The target is a DUF2935 domain-containing protein from Bacilli.

Target sequence: MNYWMNAIIDRLETAYRTRFNMKASLVFLNDAHQDSIELVKQMGSEANQDCKEFLDLFMSTRDLFIQQLVDRYPSNYHDVEVQIEKLKTYSI

Starting nanobody, numbered sequentially like the target: QVQLVESGGGLVRPGGSLRLSCAASGSIFSKYAMGWYRQAPGKQRELVARILSKGFTRYADSVKGRFTISRDNAKNAVYLQMNSLKPEDTAVYYCNANKRRNRDDNYWGQGTQVTVSS

Modelled complex:
């Protein structure tokens, strides 16, 4: 579980660093989504509350991030950055 | 390369308080996520509380509102304030330091016993 959680977090951080290039950032968010599918597969044999909470927060973070990337209105990305830090509390 | 030493454990009655301390040697403390884990006999080690280098925290549901993790980077120390202790909190408590993505940068202390009993 730590492997896939760390992979997802790394993809999100890379997407954050490239947030002013929408195409690049969306690729990294898609990669994070693919990694989350692998985490769900692993969870099916070791389901626990922390993994569920991580996945819920990840999906919320991804949706917010996509909204900020496609939104013509100036984005501050602060809420995305905070949520990425919260995700880090789940993995070693 | 990093040594962690826990202190502050002991015997306490239900409803009491204890403060655990973890001292780190090696001057790498500010870059690490720090945590407290516990293990009761016959059970798996579980997270109690974690604090990131940037100060974000997470708690096990069973301790929320009763326990508080804090860190002092100047003193290379992390603390766990444990209030309203219950018999179910009886365990060996371990300090942990880790950097995410660095498999070999995961350090544990020796543990300190906390016993909550009448």
């Amino acid at each position: 579980m730590n492997y896939w959680m760390n992979a997802i977090i790394d993809r999100l951080e890379t997407a954050y660093r490239t947030r002013f290039n929408m195409k690049a950032s969306l690729v990294f968010l898609n990669d994070a989504h693919q990694d989350s599918i692998e985490l769900v597969k692993q969870m099916g044999s070791e389901a626990n509350q922390d993994c569920k909470e991580f996945l819920d927060l990840f999906m919320s973070t991804r949706d917010l991030f996509i909204q900020q990337l496609v939104d013509r209105y100036p984005s501050n990305y602060h809420d995305v950055e905070v949520q990425i830090e919260k995700l880090k509390t789940y993995s070693i | 390369q990093v040594q962690l030493v826990e202190s502050g454990g002991g015997l306490v009655r239900p409803g009491g308080s204890l403060r655990l301390s973890c001292a780190a040697s090696g001057s790498i403390f500010s870059k690490y996520a720090m945590g407290w884990y516990r293990q009761a006999p016959g059970k798996q080690r579980e997270l109690v509380a974690r604090i990131l280098s940037k100060g974000f925290t997470r708690y096990a549901d069973s301790v929320k509102g009763r326990f508080t993790i804090s860190r002092d980077n100047a003193k290379n120390a992390v603390y766990l304030q444990m209030n309203s202790l219950k018999p179910e909190d009886t365990a060996v408590y371990y300090c942990n330091a880790n950097k995410r993505r660095n498999r070999d940068d995961n350090y544990w202390g020796q543990g300190t016993q906390v016993t909550v009993s009448s």

All structures and binding effects described here are computed predictions, and none has been measured.

The first variant changes the binder's Thr57 to His and Arg100 to Leu, and it scores below the starting design. Thr57, in CDR2, only grazes target Thr89, but Arg100, in CDR3, forms salt bridges with target Asp10 and Glu13, hydrogen-bonds to the Asn6 backbone and lies against Asn6, Ile9 and Ile92. The variant has no reliable pose. Leucine cannot pair with acids, a likely cost, though His57 may contribute.

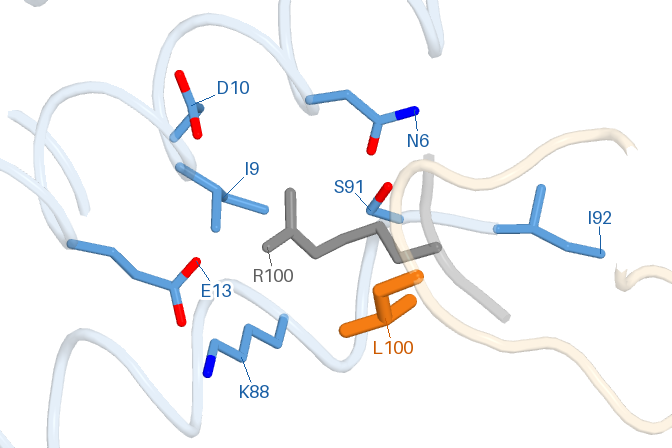
Arg100 to Leu near target Asn6, Asp10 and Glu13, with the old side chain gray, the new one orange and target residues blue. In every panel, a dashed line is a polar contact in that particular model; the text counts only contacts that most of the models share.

Changing Asn98 to Pro in CDR3 is computed to be unfavorable. The asparagine rests against the target's terminal Ile92, whereas the proline variant cannot be placed with confidence. Proline restricts the backbone and lacks an amide hydrogen, so it may distort the loop.

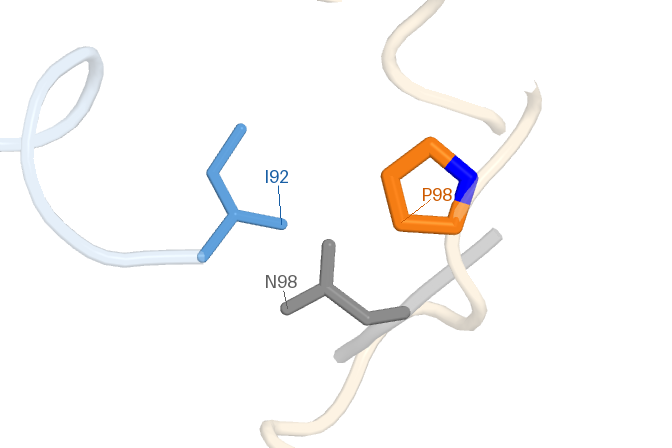
Asn98 to Pro beside target Ile92.

With Arg50 to Trp and Phe56 to Leu, both in CDR2, the design ranks far lower. Arg50 touches target Thr89 and Ile92 and hydrogen-bonds to the Ser91 backbone, while Phe56 leans on target Glu85. No dependable pose remains. A rigid indole may be a poor substitute for arginine's flexible reach, but the two effects cannot be separated.

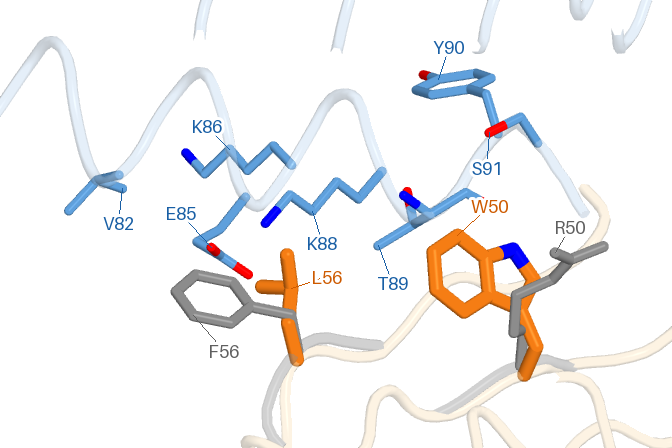
Arg50 to Trp and Phe56 to Leu, overlaid on the earlier pose near target Glu85, Thr89 and Ser91.

Leu52 to Gly together with Phe56 to Tyr scores below the incumbent, still the starting design. Leu52, in CDR2, covers target Lys88 and Thr89. Glycine removes that nonpolar surface, and tyrosine adds a hydroxyl to the ring by target Glu85. Either could explain why the binding mode becomes uncertain.

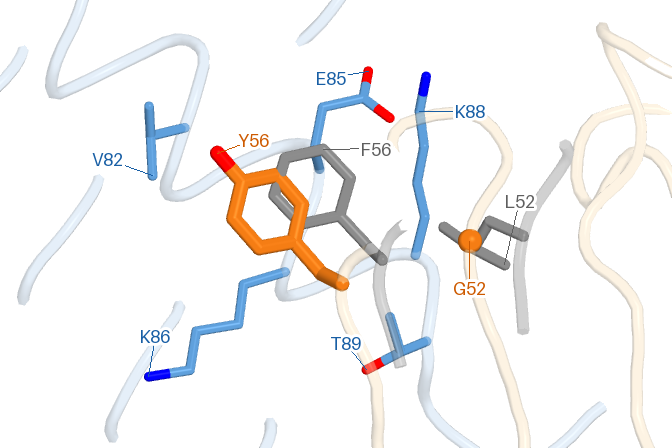
Leu52 to Gly and Phe56 to Tyr near target Glu85, Lys88 and Thr89.

The pairing of Arg50 to Leu and Leu52 to His is computed to be strongly unfavorable. Both original residues meet target Thr89, and the variant has no convincing pose. Leucine cannot supply Arg50's hydrogen bond, and histidine brings a polar ring to a spot held by hydrocarbon, so both may hurt.

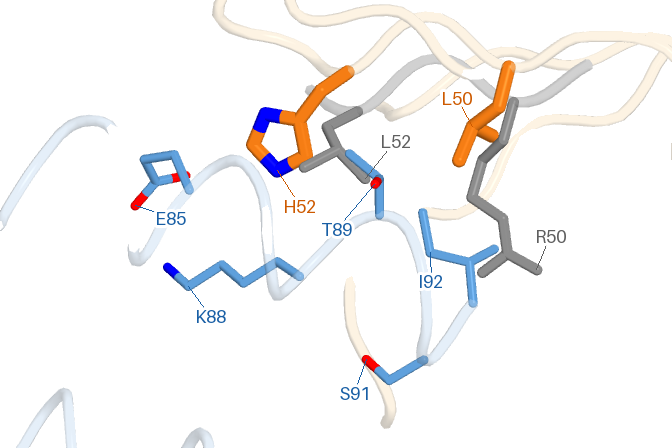
Arg50 to Leu and Leu52 to His near target Lys88, Thr89 and Ser91.

On its own, Arg50 to Ser ranks far lower. The model loses a defined complex, showing that this position matters by itself. Serine can donate a hydrogen bond, but is probably too short to reach the target's Ser91 backbone or cover Thr89 and Ile92.

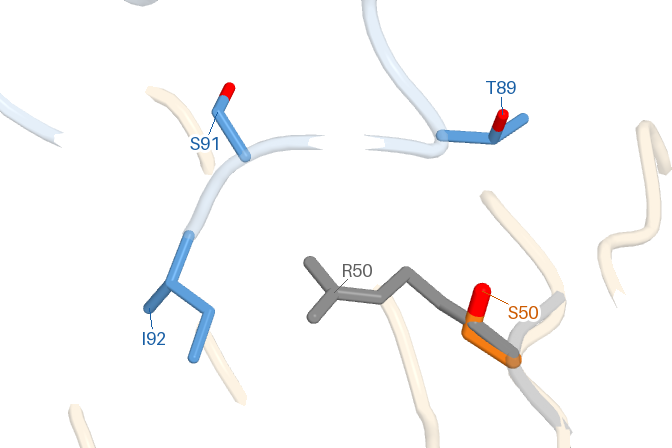
Arg50 to Ser, overlaid on the earlier pose near target Thr89, Ser91 and Ile92.

Arg101 to Asn with Asp105 to Leu, both in CDR3, scores above the incumbent and takes its place. Position 101 gives up a salt bridge with target Asp10, instead settling against target Asn6 and forming a backbone-to-backbone hydrogen bond with Ile92. Binder Phe56 also gains contact with target Val82. Position 105 makes no lasting contact before or after. A smaller, neutral residue at 101 may let the loop sit closer, although an indirect effect of Leu105 is possible.

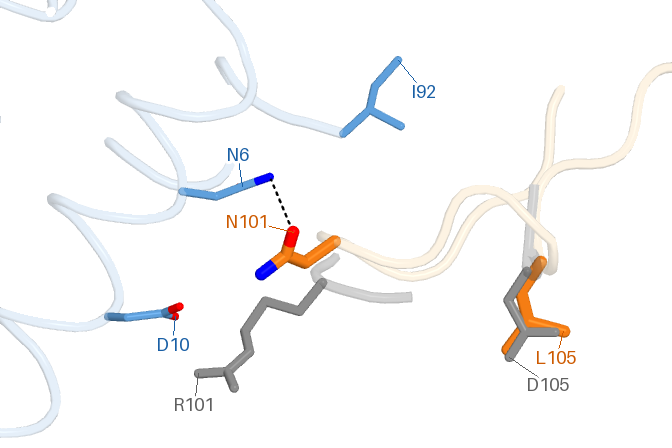
Arg101 to Asn and Asp105 to Leu, with target Asn6, Asp10 and Ile92.

On this new incumbent, Asn98 to Tyr is computed to be unfavorable. Tyrosine keeps the contact with target Ile92 and adds a hydrogen bond to its backbone. However, binder Arg100 loses touch with Ile92, and binder Asn101 with target Asn6. The larger ring may displace its neighbors here, costing more than the new bond returns.

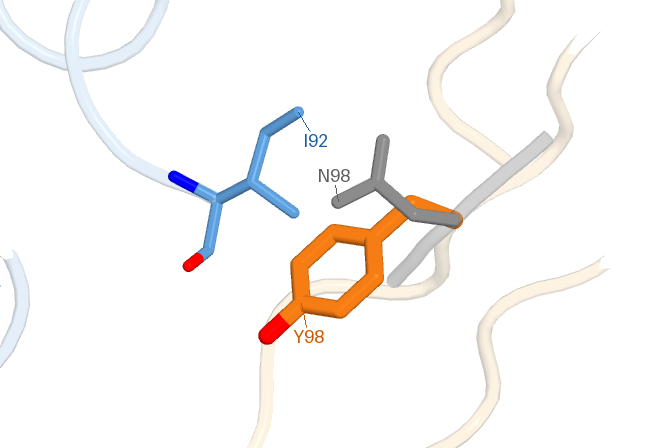
Asn98 to Tyr beside target Ile92.

The variant carrying Leu52 to Thr and Arg100 to Ile ranks lower. Its pose is unresolved. Threonine offers less nonpolar surface to target Lys88 and Thr89, and isoleucine cannot form the salt bridges to target Asp10 and Glu13, so two parts of the interface may suffer at once.

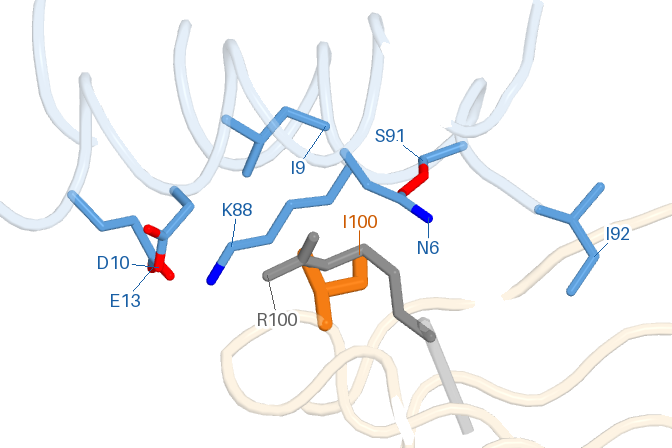
Arg100 to Ile near target Asn6, Asp10 and Glu13.

Arg50 to Ser, now in the Asn101 and Leu105 background, scores far below the incumbent. Here Arg50's only steady contact is its hydrogen bond to the target's Ser91 backbone, yet serine again leaves no trustworthy pose. A residue with few contacts can still be hard to replace.

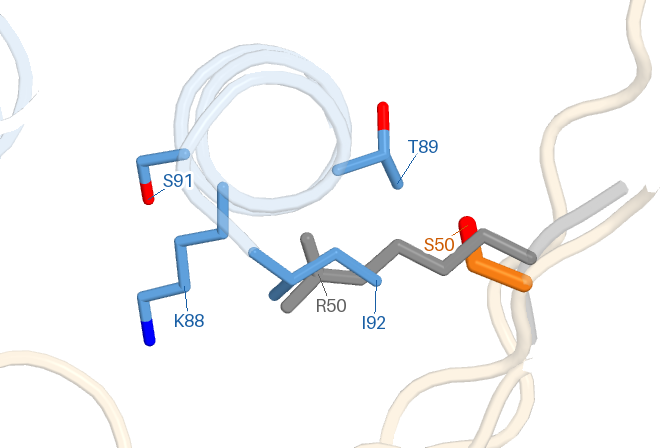
Arg50 to Ser near target Thr89, Ser91 and Ile92.

Combining Phe56 to Val with Asn101 to Gln is computed to be unfavorable. Valine keeps target Glu85, loses Val82 and picks up Lys86 and Thr89. New hydrogen bonds link binder Arg50 and Arg58 to target Thr89, and the Thr57 backbone to target Lys86. Against that, Gln101 holds no steady contact, binder Lys54 stops lying against target Glu85, and Arg100 leaves target Ile92. The gains in CDR2 apparently fail to offset these losses.

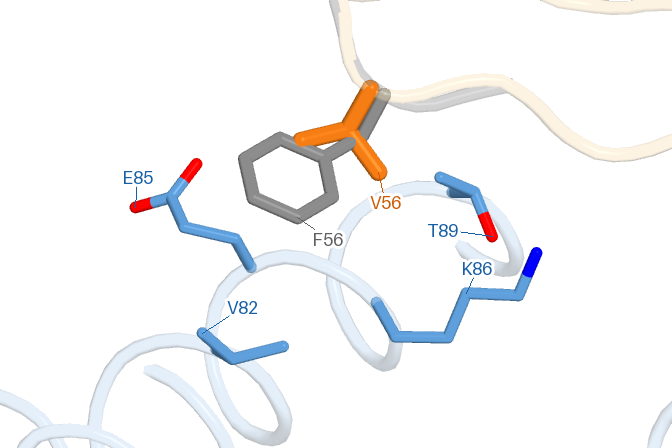
Phe56 to Val among target Val82, Glu85, Lys86 and Thr89.

Arg100 to Ile alone ranks lower than the incumbent. The complex becomes poorly defined. Isoleucine might suit target Ile9 and Ile92, but it can neither hydrogen-bond to Asn6 through its side chain nor pair with Asp10 and Glu13. This patch seems to need both arginine's long stem and its charged tip.

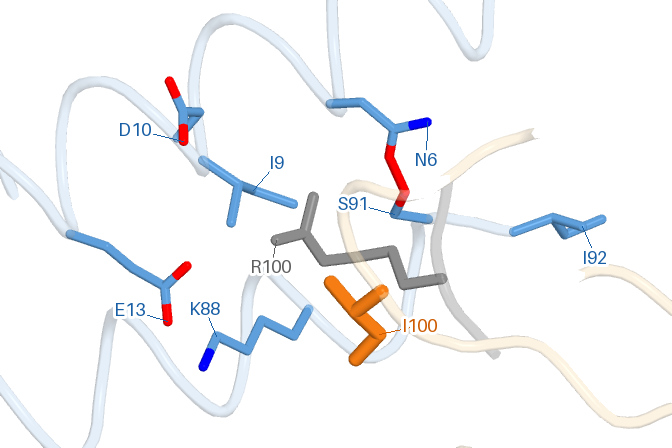
Arg100 to Ile near target Ile9, Asp10, Glu13 and Ile92.

Replacing Phe56 with Asn is computed to be highly unfavorable. The phenyl ring spans target Val82 and Glu85, and with asparagine no credible pose emerges. A small polar amide is probably a poor cover for the valine and the hydrocarbon part of the glutamate.

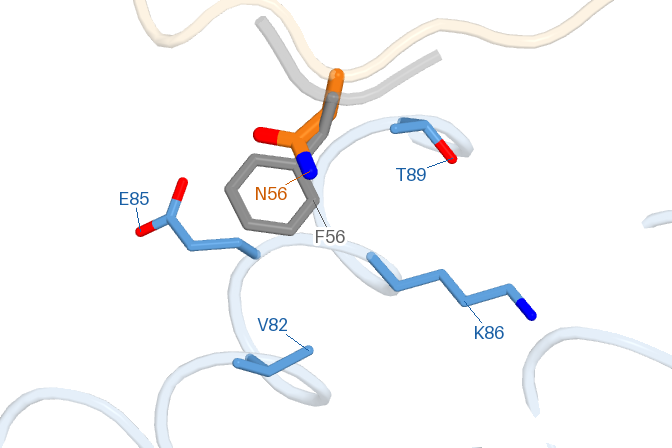
Phe56 to Asn near target Val82 and Glu85.

Arg50 to Lys plus Arg58 to Trp scores far below the incumbent. Arg58, in CDR2, forms a salt bridge with target Asp50, hydrogen-bonds to the Thr89 backbone and lies along Thr89 and Tyr90. Tryptophan drops that charge, while lysine at 50 keeps its charge but has different hydrogen-bonding geometry. The variant cannot be placed reliably, and neither replacement can be singled out.

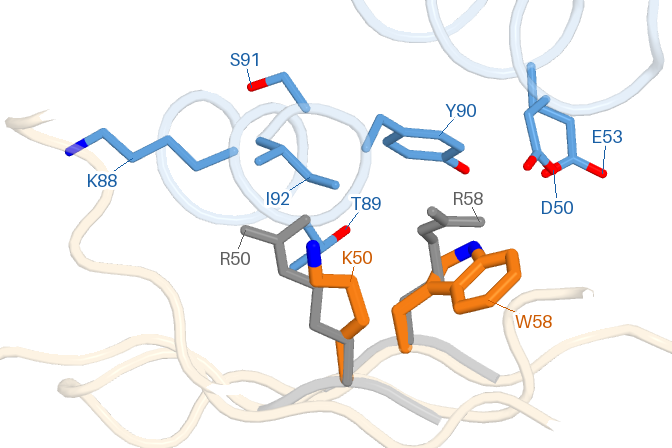
Arg50 to Lys and Arg58 to Trp, overlaid on the earlier pose near target Asp50, Thr89, Tyr90 and Ser91.

Arg50 to Met ranks lower. Methionine nestles against target Thr89 and Ile92, but the hydrogen bond to the Ser91 backbone disappears, as does binder Asn98's contact with Ile92. The penalty is milder than with serine, suggesting that length does part of arginine's job and the polar tip does the rest.

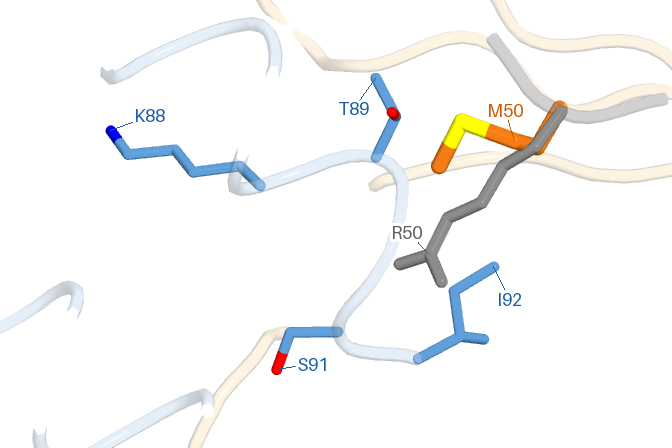
Arg50 to Met near target Thr89, Ser91 and Ile92.

Phe56 to Arg with Asn101 to Leu is computed to be strongly unfavorable. No clear binding mode survives. Arginine puts a charge where the ring covered target Val82 and Glu85, close to the positive Lys86, and leucine replaces the small amide beside target Asn6. Either mismatch could be responsible.

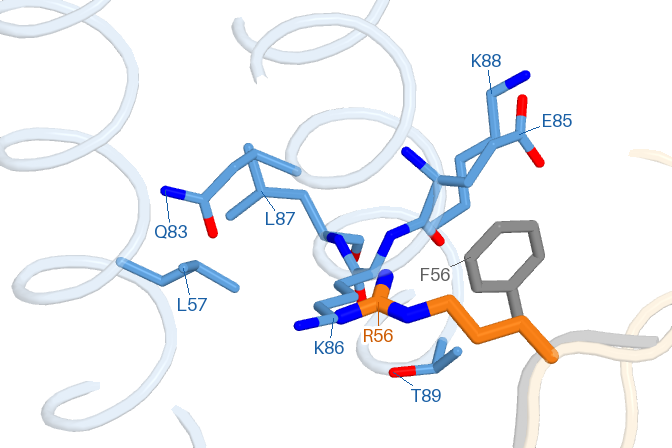
Phe56 to Arg, overlaid on the earlier pose near target Glu85, Lys86 and Lys88.

Ile28 to Asn in CDR1 and Arg103 to Pro in CDR3 together score above the incumbent, and both are carried forward. Neither position steadily touches the target before or after, so contacts do not explain the gain. Proline might stiffen CDR3 in a useful shape, but that is conjecture.

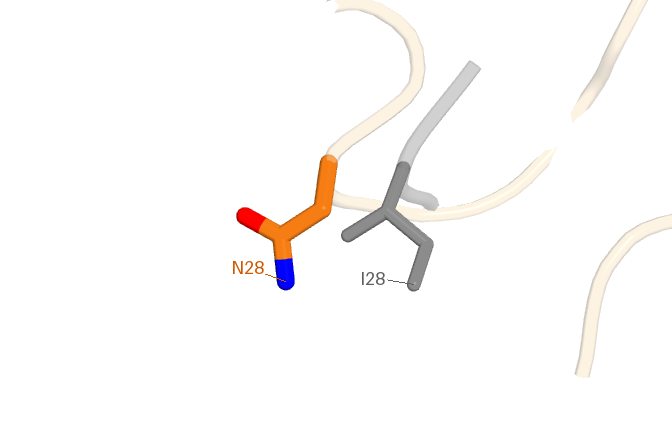
Ile28 to Asn, with no target residue close enough to be drawn.

With Arg58 to Asp, the design ranks far lower. The pose is no longer dependable. Aspartate would face target Asp50 with a like charge, and it is probably too short to reproduce arginine's contacts with target Thr89 and Tyr90.

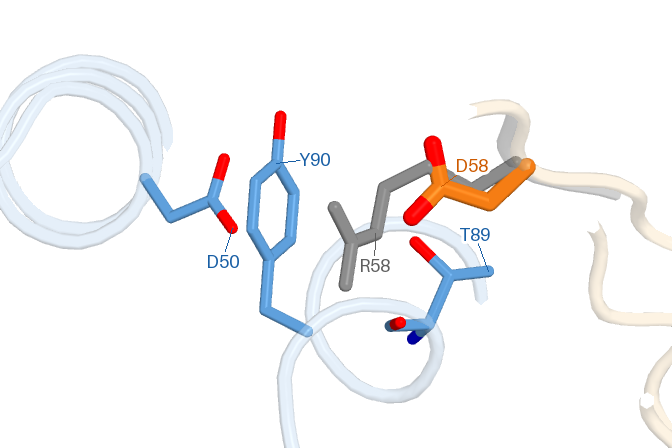
Arg58 to Asp, overlaid on the earlier pose near target Asp50, Thr89 and Tyr90.

Asn98 to Tyr, now alongside Asn28 and Pro103, is computed to be favorable and is kept. Like asparagine, tyrosine rests on target Ile92. Binder Arg50 loses its bond to the target's Ser91 backbone but gains contact with Thr89, while Arg100 trades target Ile92 for Lys88. The same replacement scored below the incumbent earlier, so its value depends on the background. Perhaps Pro103 helps the loop accommodate the ring, though its role is not separated from that of Asn28.

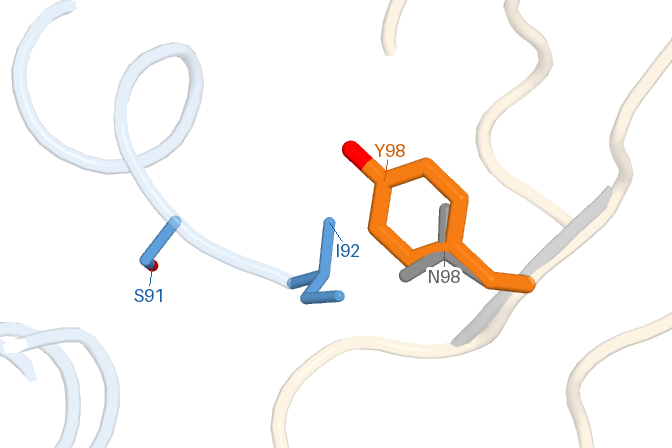
Asn98 to Tyr near target Ser91 and Ile92.

This variant is the best overall, ranking far higher than the start with a confidently predicted interface. It carries Ile28 to Asn, Asn98 to Tyr, Arg101 to Asn, Arg103 to Pro and Asp105 to Leu.

Final sequence: QVQLVESGGGLVRPGGSLRLSCAASGSNFSKYAMGWYRQAPGKQRELVARILSKGFTRYADSVKGRFTISRDNAKNAVYLQMNSLKPEDTAVYYCNAYKRNNPDLNYWGQGTQVTVSS

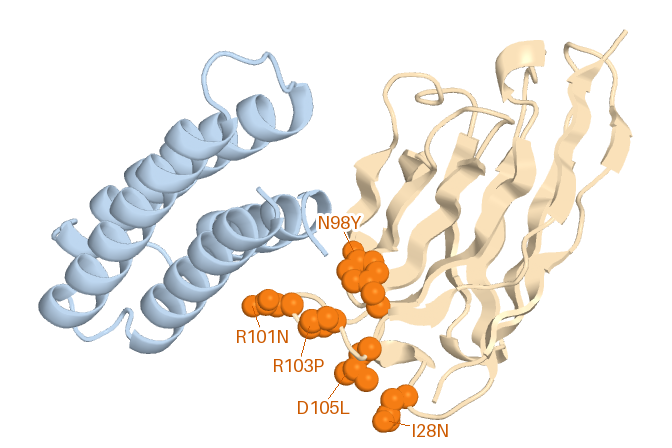
The final complex, with the target pale blue, the binder pale orange and side chains that differ from the start as orange spheres.

The predictions favor a binder that surrounds the target's C-terminal stretch and pairs with nearby acids. Three binder arginines carry much of this interface: Arg50 bonds to the target backbone, at Thr89 in the final design, Arg58 reaches Asp50, Thr89 and Tyr90, and Arg100 pairs with Asp10 and Glu13. Between them, nonpolar side chains appear to suit the target's helical surface, with Phe56 over Val82, Glu85 and Lys86, and Leu52 over Lys88 and Thr89, although Leu52 was never changed alone. Binder Lys54 adds a salt bridge to target Glu85.

In CDR3, the predictions favor a small polar Asn101, which ends up touching target Asn6 and hydrogen-bonding to Asp10, and they favor Tyr98 against target Ile92 only with Asn28 and Pro103 present. They argue against a short or uncharged residue at binder position 50, an acid at 58, an aliphatic residue at 100, a small polar residue at 56 and proline at 98.